The target is a DUF177 domain-containing protein from unclassified Bacteroidota.

Target sequence: MDRLNKYSIPFAGLAKGSHQYEFDIDDKFFESFENSVIKKARVHIDLDFNKSETVLTLTFRMVGSLNLNCDRCLEDFDMPIDTTEIMLVKFGEPGVGETDDIIVISHSDSHVDIAQHIYDYLSLQVPMRVVHPDDESGNPTCDPEFIAKLNEVKEESPEGPVDPRWEALKKLGFNEN

Starting minibinder sequence: NEEEELELELEMYMEMVEEIEEELMPKFSLSQQRRFRAVKRRYRKYSKEYKDPEEAFEWFLREVERIMQ

Co-folded model of the target and the binder:
Amino acid sequence: MDRLNKYSIPFAGLAKGSHQYEFDIDDKFFESFENSVIKKARVHIDLDFNKSETVLTLTFRMVGSLNLNCDRCLEDFDMPIDTTEIMLVKFGEPGVGETDDIIVISHSDSHVDIAQHIYDYLSLQVPMRVVHPDDESGNPTCDPEFIAKLNEVKEESPEGPVDPRWEALKKLGFNEN
Amino acid sequence: NEEEELELELEMYMEMVEEIEEELMPKFSLSQQRRFRAVKRRYRKYSKEYKDPEEAFEWFLREVERIMQ
Repeated sequence: MDRLNKYSIPFAGLAKGSHQYEFDIDDKFFESFENSVIKKARVHIDLDFNKSETVLTLTFRMVGSLNLNCDRCLEDFDMPIDTTEIMLVKFGEPGVGETDDIIVISHSDSHVDIAQHIYDYLSLQVPMRVVHPDDESGNPTCDPEFIAKLNEVKEESPEGPVDPRWEALKKLGFNEN
Repeated sequence: NEEEELELELEMYMEMVEEIEEELMPKFSLSQQRRFRAVKRRYRKYSKEYKDPEEAFEWFLREVERIMQ
């Protein structure tokens, strides 16, 4: 994607040691990611790109806010973030020996593409249940009338049925043995 | 004994996540594999906040579907 070209970091001509990059993440970044749960953000990223003889070490410091939609009251709010992620890039057979913290690229590569990784790191900051944070007393900060209506309905006990979940897995193409 | 029931349910869903991983990873491209690891990492974080294990697993399934599209 053309909008993401600045996230392709050339390293072949870099001297060994640390190199600094800065990125400002806004709404245009997320337009490149289909169905992103993050629609608006103001995040500053400081990247320390360390080139050693056999490994690249990328340290991302991400500070700012994500604008999220509350699943409970449907109003937007800003969630502050301040997080650091470290990625190791090794050279070898792509895919071999990778973890969630380690990627492997070909010896013939000259660039590291970080856009998807930035998106994934920011997504890690999004709570599963996106709701306004509670206040210091533990009370919800959504519209009180809306919370009152929800509490009147909310008496159900979730069942943990295994069988319907297994049917969903089969829809994804799984075969159980 | 609600805590024991939740723990068992979380274990069940984590086993299902691992079965999905074993089935899909060989079929995924490198890009899809990397995205799947990111989704699985988020799922582990969410499951530690296990107020509703089914909701966390439903979220996981939706994210896996997005990878496959």

All structures and changes in binding described here come from computation, not from experiment.

Q: What does R41D do? On the binder's second helix, R41 forms a salt bridge with target E85 and rests against D100 and L124.

A: It is predicted to weaken binding greatly, and the starting design remains the reference, the best design so far. The variant cannot be placed reliably on the target, so its contacts are unknown. Aspartate probably costs the salt bridge while bringing a negative charge toward two acidic target residues.

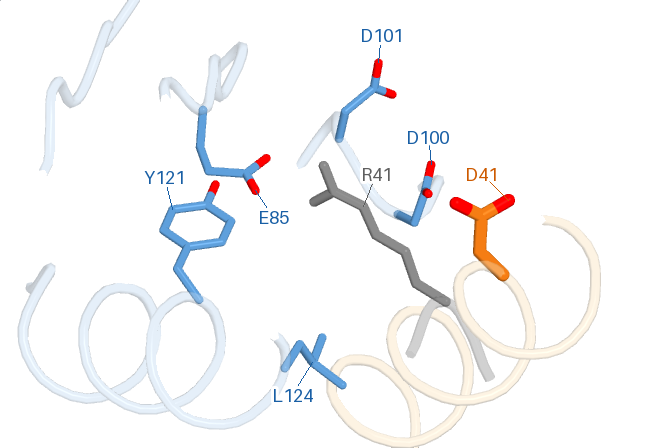
R41D is shown with the old side chain in gray, the new one in orange, and target residues including E85, D100 and L124 in blue. In every panel, a dashed line is a polar contact in that particular model; the text follows the consensus of the predictions, so the two can differ.

Q: How does R37F+R42Q+R66Q fare? Binder R37 lies along target E98, T99 and D100, pairing with the charge of E98. Binder R42 hydrogen-bonds to the target's S123 backbone and touches L124, while R66, on the third helix, meets target N35.

A: The combination is far inferior by the score and is dropped. No dependable pose emerges. Removing a salt bridge and a backbone hydrogen bond together could explain this, but the three effects cannot be separated.

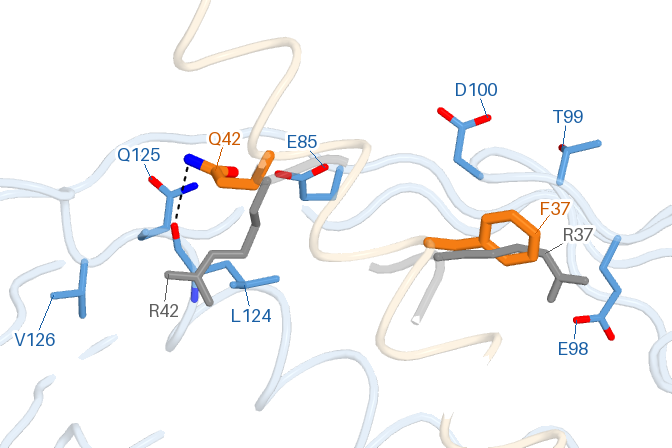
R37F and R42Q appear with target residues including E98, T99, D100 and L124.

Q: What about Y13F, which removes the hydroxyl from a first-helix ring lying against target R165?

A: This substitution is predicted to be neutral, and the reference stays. F13 makes no lasting target contact, and binder I20 and E23 lose touch with target F174. These first-helix contacts seem to contribute little here.

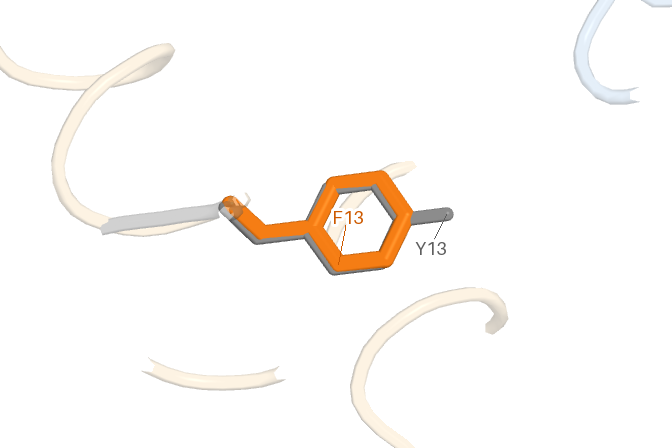
Y13F is shown with the old binder overlaid on the new pose, and no target residue is near enough to draw.

Q: Binder M68, at the end of the third helix, only grazes target L172. What follows from M68K?

A: Predicted binding is essentially unchanged, so methionine stays. The lysine finds no regular partner, and binder L30 loses its contact with target P94. Position 68 is probably too peripheral for this change to matter much.

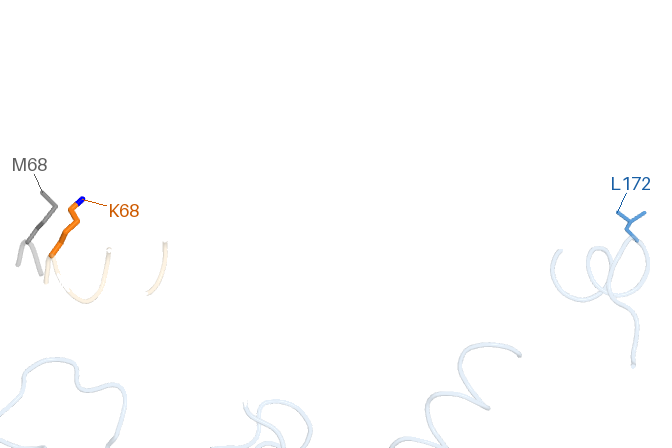
M68K is drawn beside target L172.

Q: What happens with R41E, which puts a longer acid than aspartate in place of the arginine contacting target E85, D100 and L124?

A: It is predicted to impair binding and is not kept. The pose is uncertain. Glutamate's extra carbon may explain why the penalty is smaller than with aspartate, but neither acid can replace arginine's pairing with target E85.

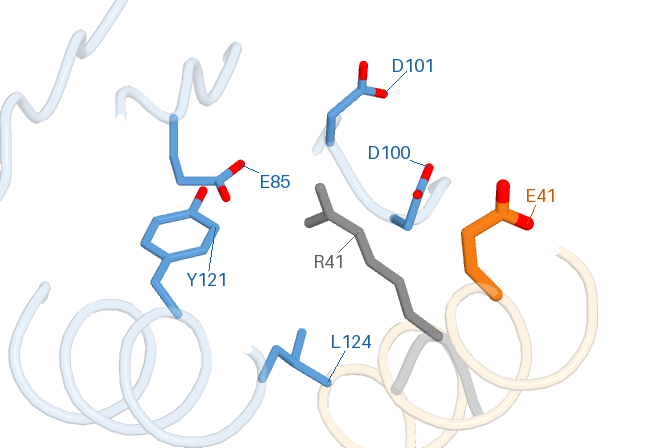
R41E is shown among target E85, D100, D101, Y121 and L124.

Q: How does R66L compare, with leucine replacing the third-helix arginine that leans on target N35?

A: It is predicted to strengthen binding greatly and becomes the reference. L66 still touches target N35. Elsewhere, binder R44 gains a salt bridge with target D100, while binder I20 and R35 lose contact with target F174 and Q116, respectively. A compact nonpolar side chain may suit this spot better than a flexible charged one, or the benefit may come indirectly through the new salt bridge.

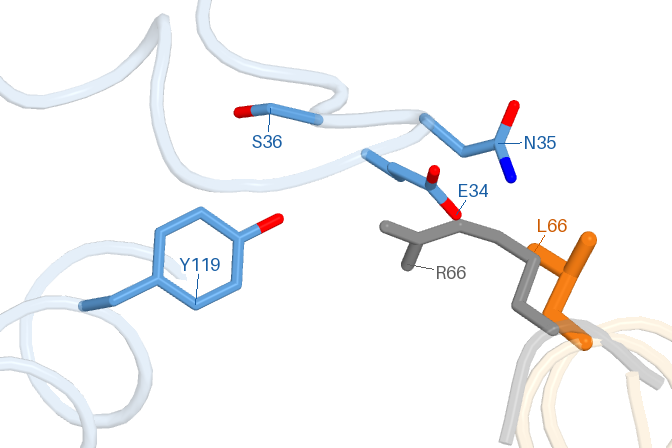
R66L appears with target E34, N35, S36 and Y119.

Q: In this reference, F57 on the binder's third helix has no consistent target contact. What does F57W do?

A: The larger ring is predicted to be deleterious, and phenylalanine is retained. Tryptophan gains no consistent contact either, so the interface contacts do not explain the result.

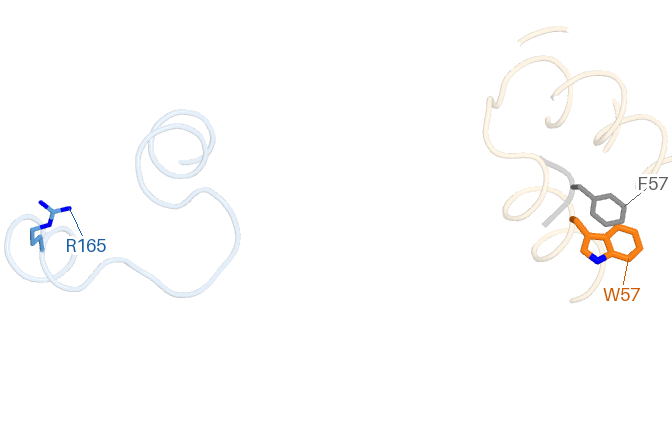
F57W is drawn near target R165.

Q: What comes of R42W+R44E+E55D? On the second helix, R42 touches target S123 and L124 and bonds to the S123 backbone, while R44 pairs with target D100. On the third, E55 rests on target M128.

A: This step is predicted to impair binding severely and is discarded. The variant has no trustworthy pose. Plausibly, binder E44 repels target D100 and the bulky tryptophan cannot reproduce the backbone bond, although neither substitution is tested alone.

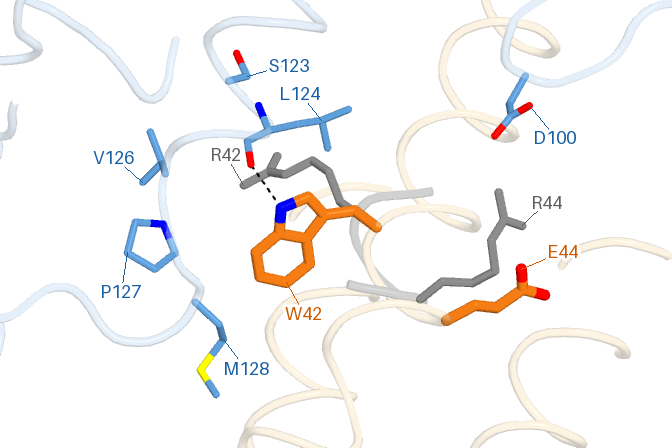
R42W and R44E are shown with target residues including D100, S123 and L124.

Q: What is the effect of L24V+K51R+A56Q? Neither L24 on the binder's first helix nor K51 in a loop touches the target regularly, whereas A56 on the third helix meets target M128.

A: The trio is predicted to improve binding, and all three substitutions enter the reference. V24 now contacts target F174, Q56 keeps the contact with target M128, and R51 remains unpartnered. The added nonpolar contact may help, but the credit belongs to the set.

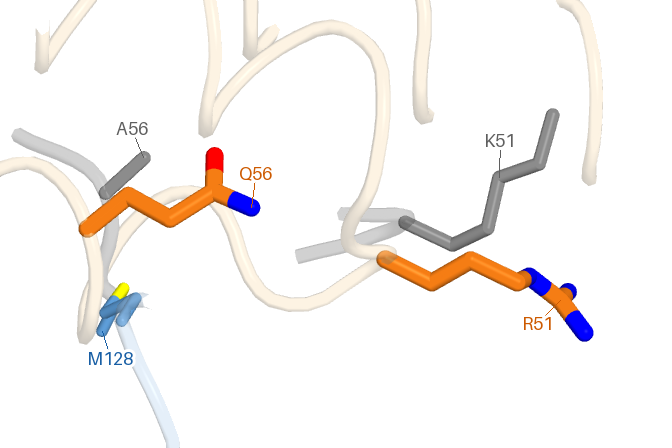
A56Q and K51R appear with target M128.

Q: How does the uncharged R41N behave, given that the arginine still pairs with target E85 and lies against D100 and L124?

A: Binding is predicted to weaken sharply, so R41 stays. Asparagine makes no salt bridge and merely brushes target D100 and L124, and binder Y13 loses a contact with target P164. Together with the two acids, this suggests that avoiding repulsion is not enough: the site appears to need arginine's positive charge, its reach, or both.

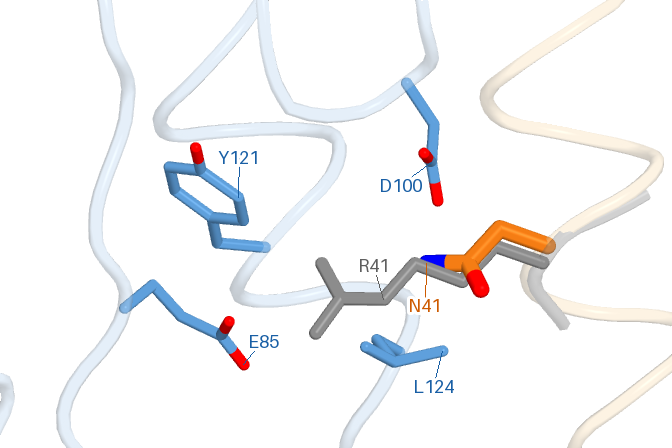
R41N is drawn with target E85, D100, Y121 and L124.

Q: What does M12E+R42L+Y46K bring? M12 on the first helix has no stable target contact. On the second, R42 and Y46 hydrogen-bond to the target backbone at S123 and V126, respectively, and between them touch target S123, L124, P127 and M128.

A: The variant is far inferior by the score and is set aside. Its placement is unresolved. Leucine's side chain cannot donate a hydrogen bond and lysine lacks tyrosine's flat ring, so the fit along this target segment may be lost. A contribution from M12E cannot be excluded.

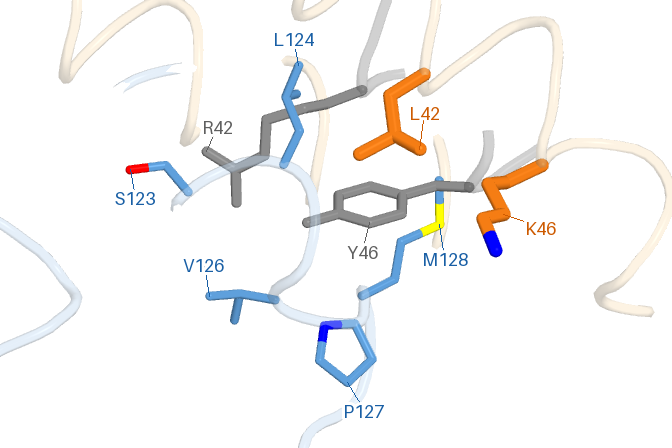
R42L and Y46K are shown alongside target S123, L124, V126, P127 and M128.

Q: Binder Q56 sits against target M128. What happens with Q56V?

A: It is predicted to be beneficial, and valine joins the reference. V56 touches the same methionine, so the gain involves no new partner. A compact hydrophobic side chain probably matches that nonpolar surface better than a flexible amide does.

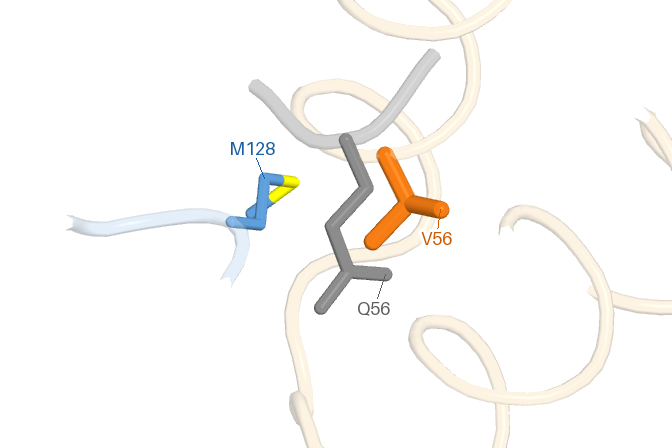
Q56V is drawn next to target M128.

Q: What about F57N, which puts a small polar residue at a third-helix position lacking any persistent target contact?

A: It is predicted to weaken binding, leaving the reference as it is. N57 also lacks such a contact, so the interface offers no direct explanation. Since tryptophan is disfavored too, phenylalanine may help the binder hold its own shape.

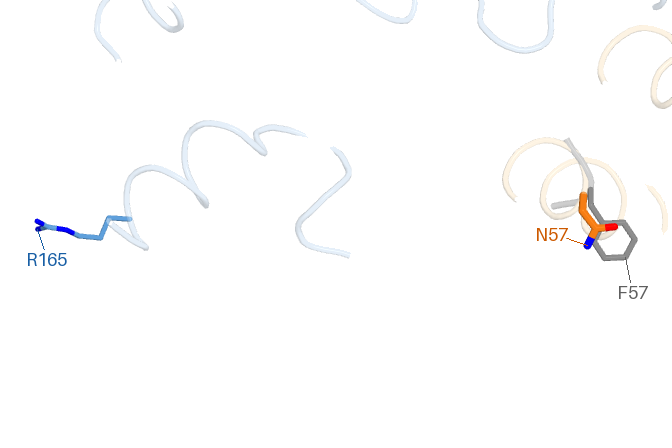
F57N appears near target R165.

Q: E23 on the binder's first helix lies against target F174. How does E23F fare?

A: It is predicted to be neutral and is not carried forward. The ring spreads across target L172, G173 and F174, yet the wider contact brings no computed advantage. This stretch near the target's C-terminus may offer little reward for extra coverage.

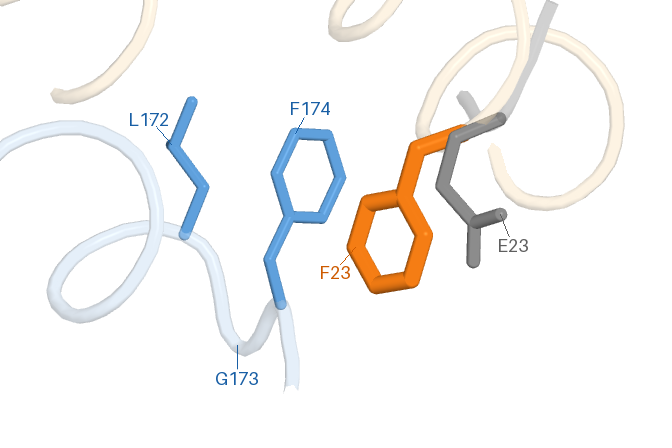
E23F is shown with target L172, G173 and F174.

Q: What results from R37Y+R41V+E55S? Binder R37, R41 and E55 form salt bridges with target E98, E85 and R129, respectively, and among them also touch target T99, D100, L124 and M128.

A: The step is predicted to be strongly deleterious and is rejected. No reliable complex is obtained. None of the replacements can form a salt bridge, which is a likely cause. The single substitutions at position 41 make R41V a suspect, without establishing its share.

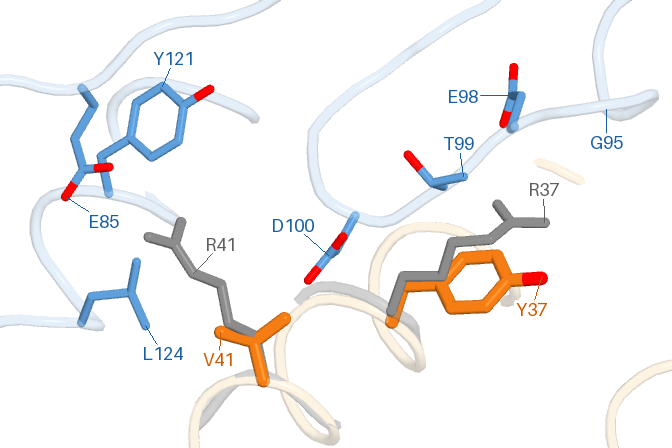
R37Y and R41V appear among target residues including E85, E98, D100 and L124.

Q: What does Y13F+R37W+E55F do? Binder Y13 now has no regular target contact. Binder R37 runs along target E98, T99 and D100 with a salt bridge to E98, and binder E55 touches target M128 and pairs with R129.

A: Binding is predicted to be greatly impaired, and the reference stands. W37 still touches target T99 and D100, and F55 target M128, but both salt bridges disappear. F13 remains unengaged. Binder R34 also loses contact with target I103, and binder Y50 its bond to the target's R129 backbone. Y13F alone is neutral in the starting design, so the likelier cause is trading charge pairs for aromatic packing at position 37, 55 or both.

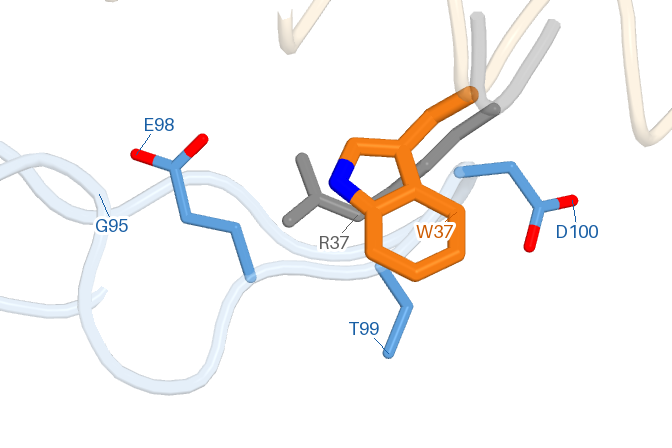
R37W is drawn with target G95, E98, T99 and D100.

Q: How does V24L+L30A+Y50F compare? Binder V24 meets target F174, and L30 on the second helix meets target P94. Y50, in a binder loop, lies on target M128 and R129 and hydrogen-bonds to the backbone of both.

A: It is much inferior by the score, and none of it is kept. L24 loses target F174, while A30 only skims target G95. F50 keeps the ring contacts but, lacking a hydroxyl, loses the hydrogen bonds. Binder M16, E23 and E55 also part from target R165, F174 and M128, respectively. Both the missing bonds and the thinner packing could contribute.

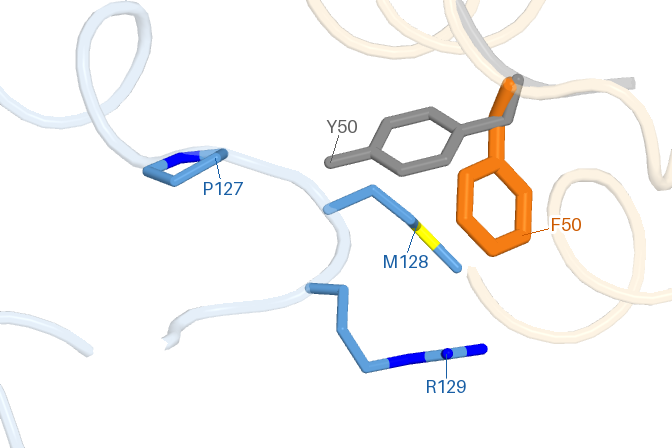
Y50F is shown beside target P127, M128 and R129.

Q: What follows from E15A+E23M+E58M? Binder E23 touches target F174, while E15 on the first helix and E58 on the third have no settled target partner.

A: The combination is predicted to leave binding about the same and is not adopted. None of the new residues holds a target contact. The pose shifts, separating binder M16, L61 and V64 from target R165, A168 and L172, respectively. Contacts with the target's C-terminal region again appear adjustable.

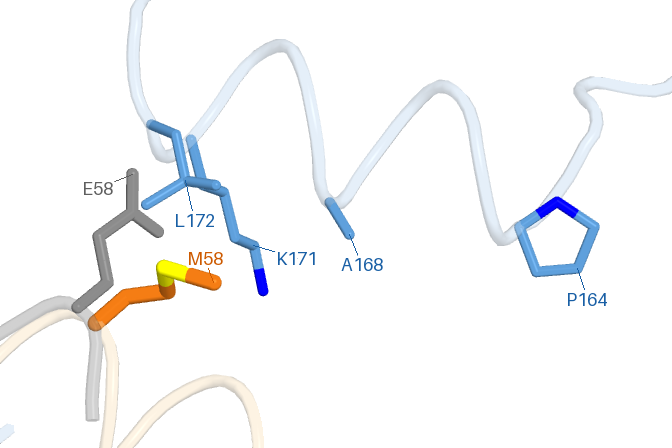
E58M appears with target P164, A168, K171 and L172.

The best design overall carries L24V+K51R+A56V+R66L. It is predicted to bind far more strongly than the starting design, and its interface is modelled with confidence.

Final sequence: NEEEELELELEMYMEMVEEIEEEVMPKFSLSQQRRFRAVKRRYRKYSKEYRDPEEVFEWFLREVELIMQ

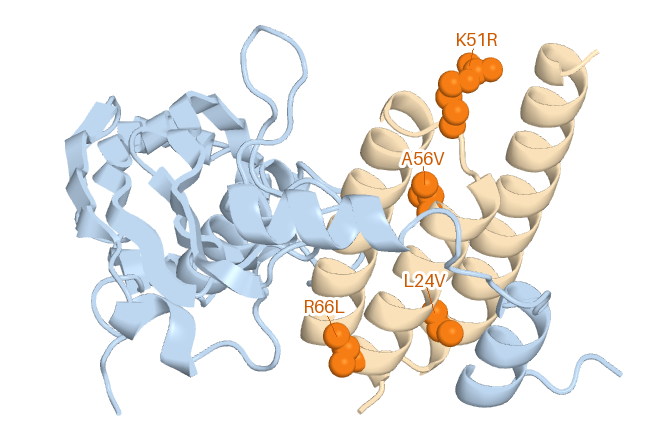
The whole final complex is shown with the target in pale blue, the binder in pale orange, and side chains that differ from the start as orange spheres.

The predictions favor a binder whose second helix presents long, positively charged side chains to the target's acidic residues. Binder R41, paired with target E85, has the clearest support. Binder R34 and R37 pair with target E98, and binder R44 with target D100. Beside them, binder R42, K45, Y46 and Y50 supply hydrogen bonds to the target backbone between S123 and R129, and binder E55 pairs with target R129. The case for these other positions rests on modelled contacts and, for some, on combined substitutions.

Around this polar center, the predictions favor compact hydrophobic residues: leucine at binder position 66 against target N35, valine at 56 against target M128, and possibly valine at 24 against target F174. They also favor keeping binder F57, despite its lack of a lasting target contact. They disfavor acidic or short polar residues at position 41, along with combinations that strip out salt bridges or backbone hydrogen bonds, and they give no clear reward for a larger contact between position 23 and the target's C-terminal region.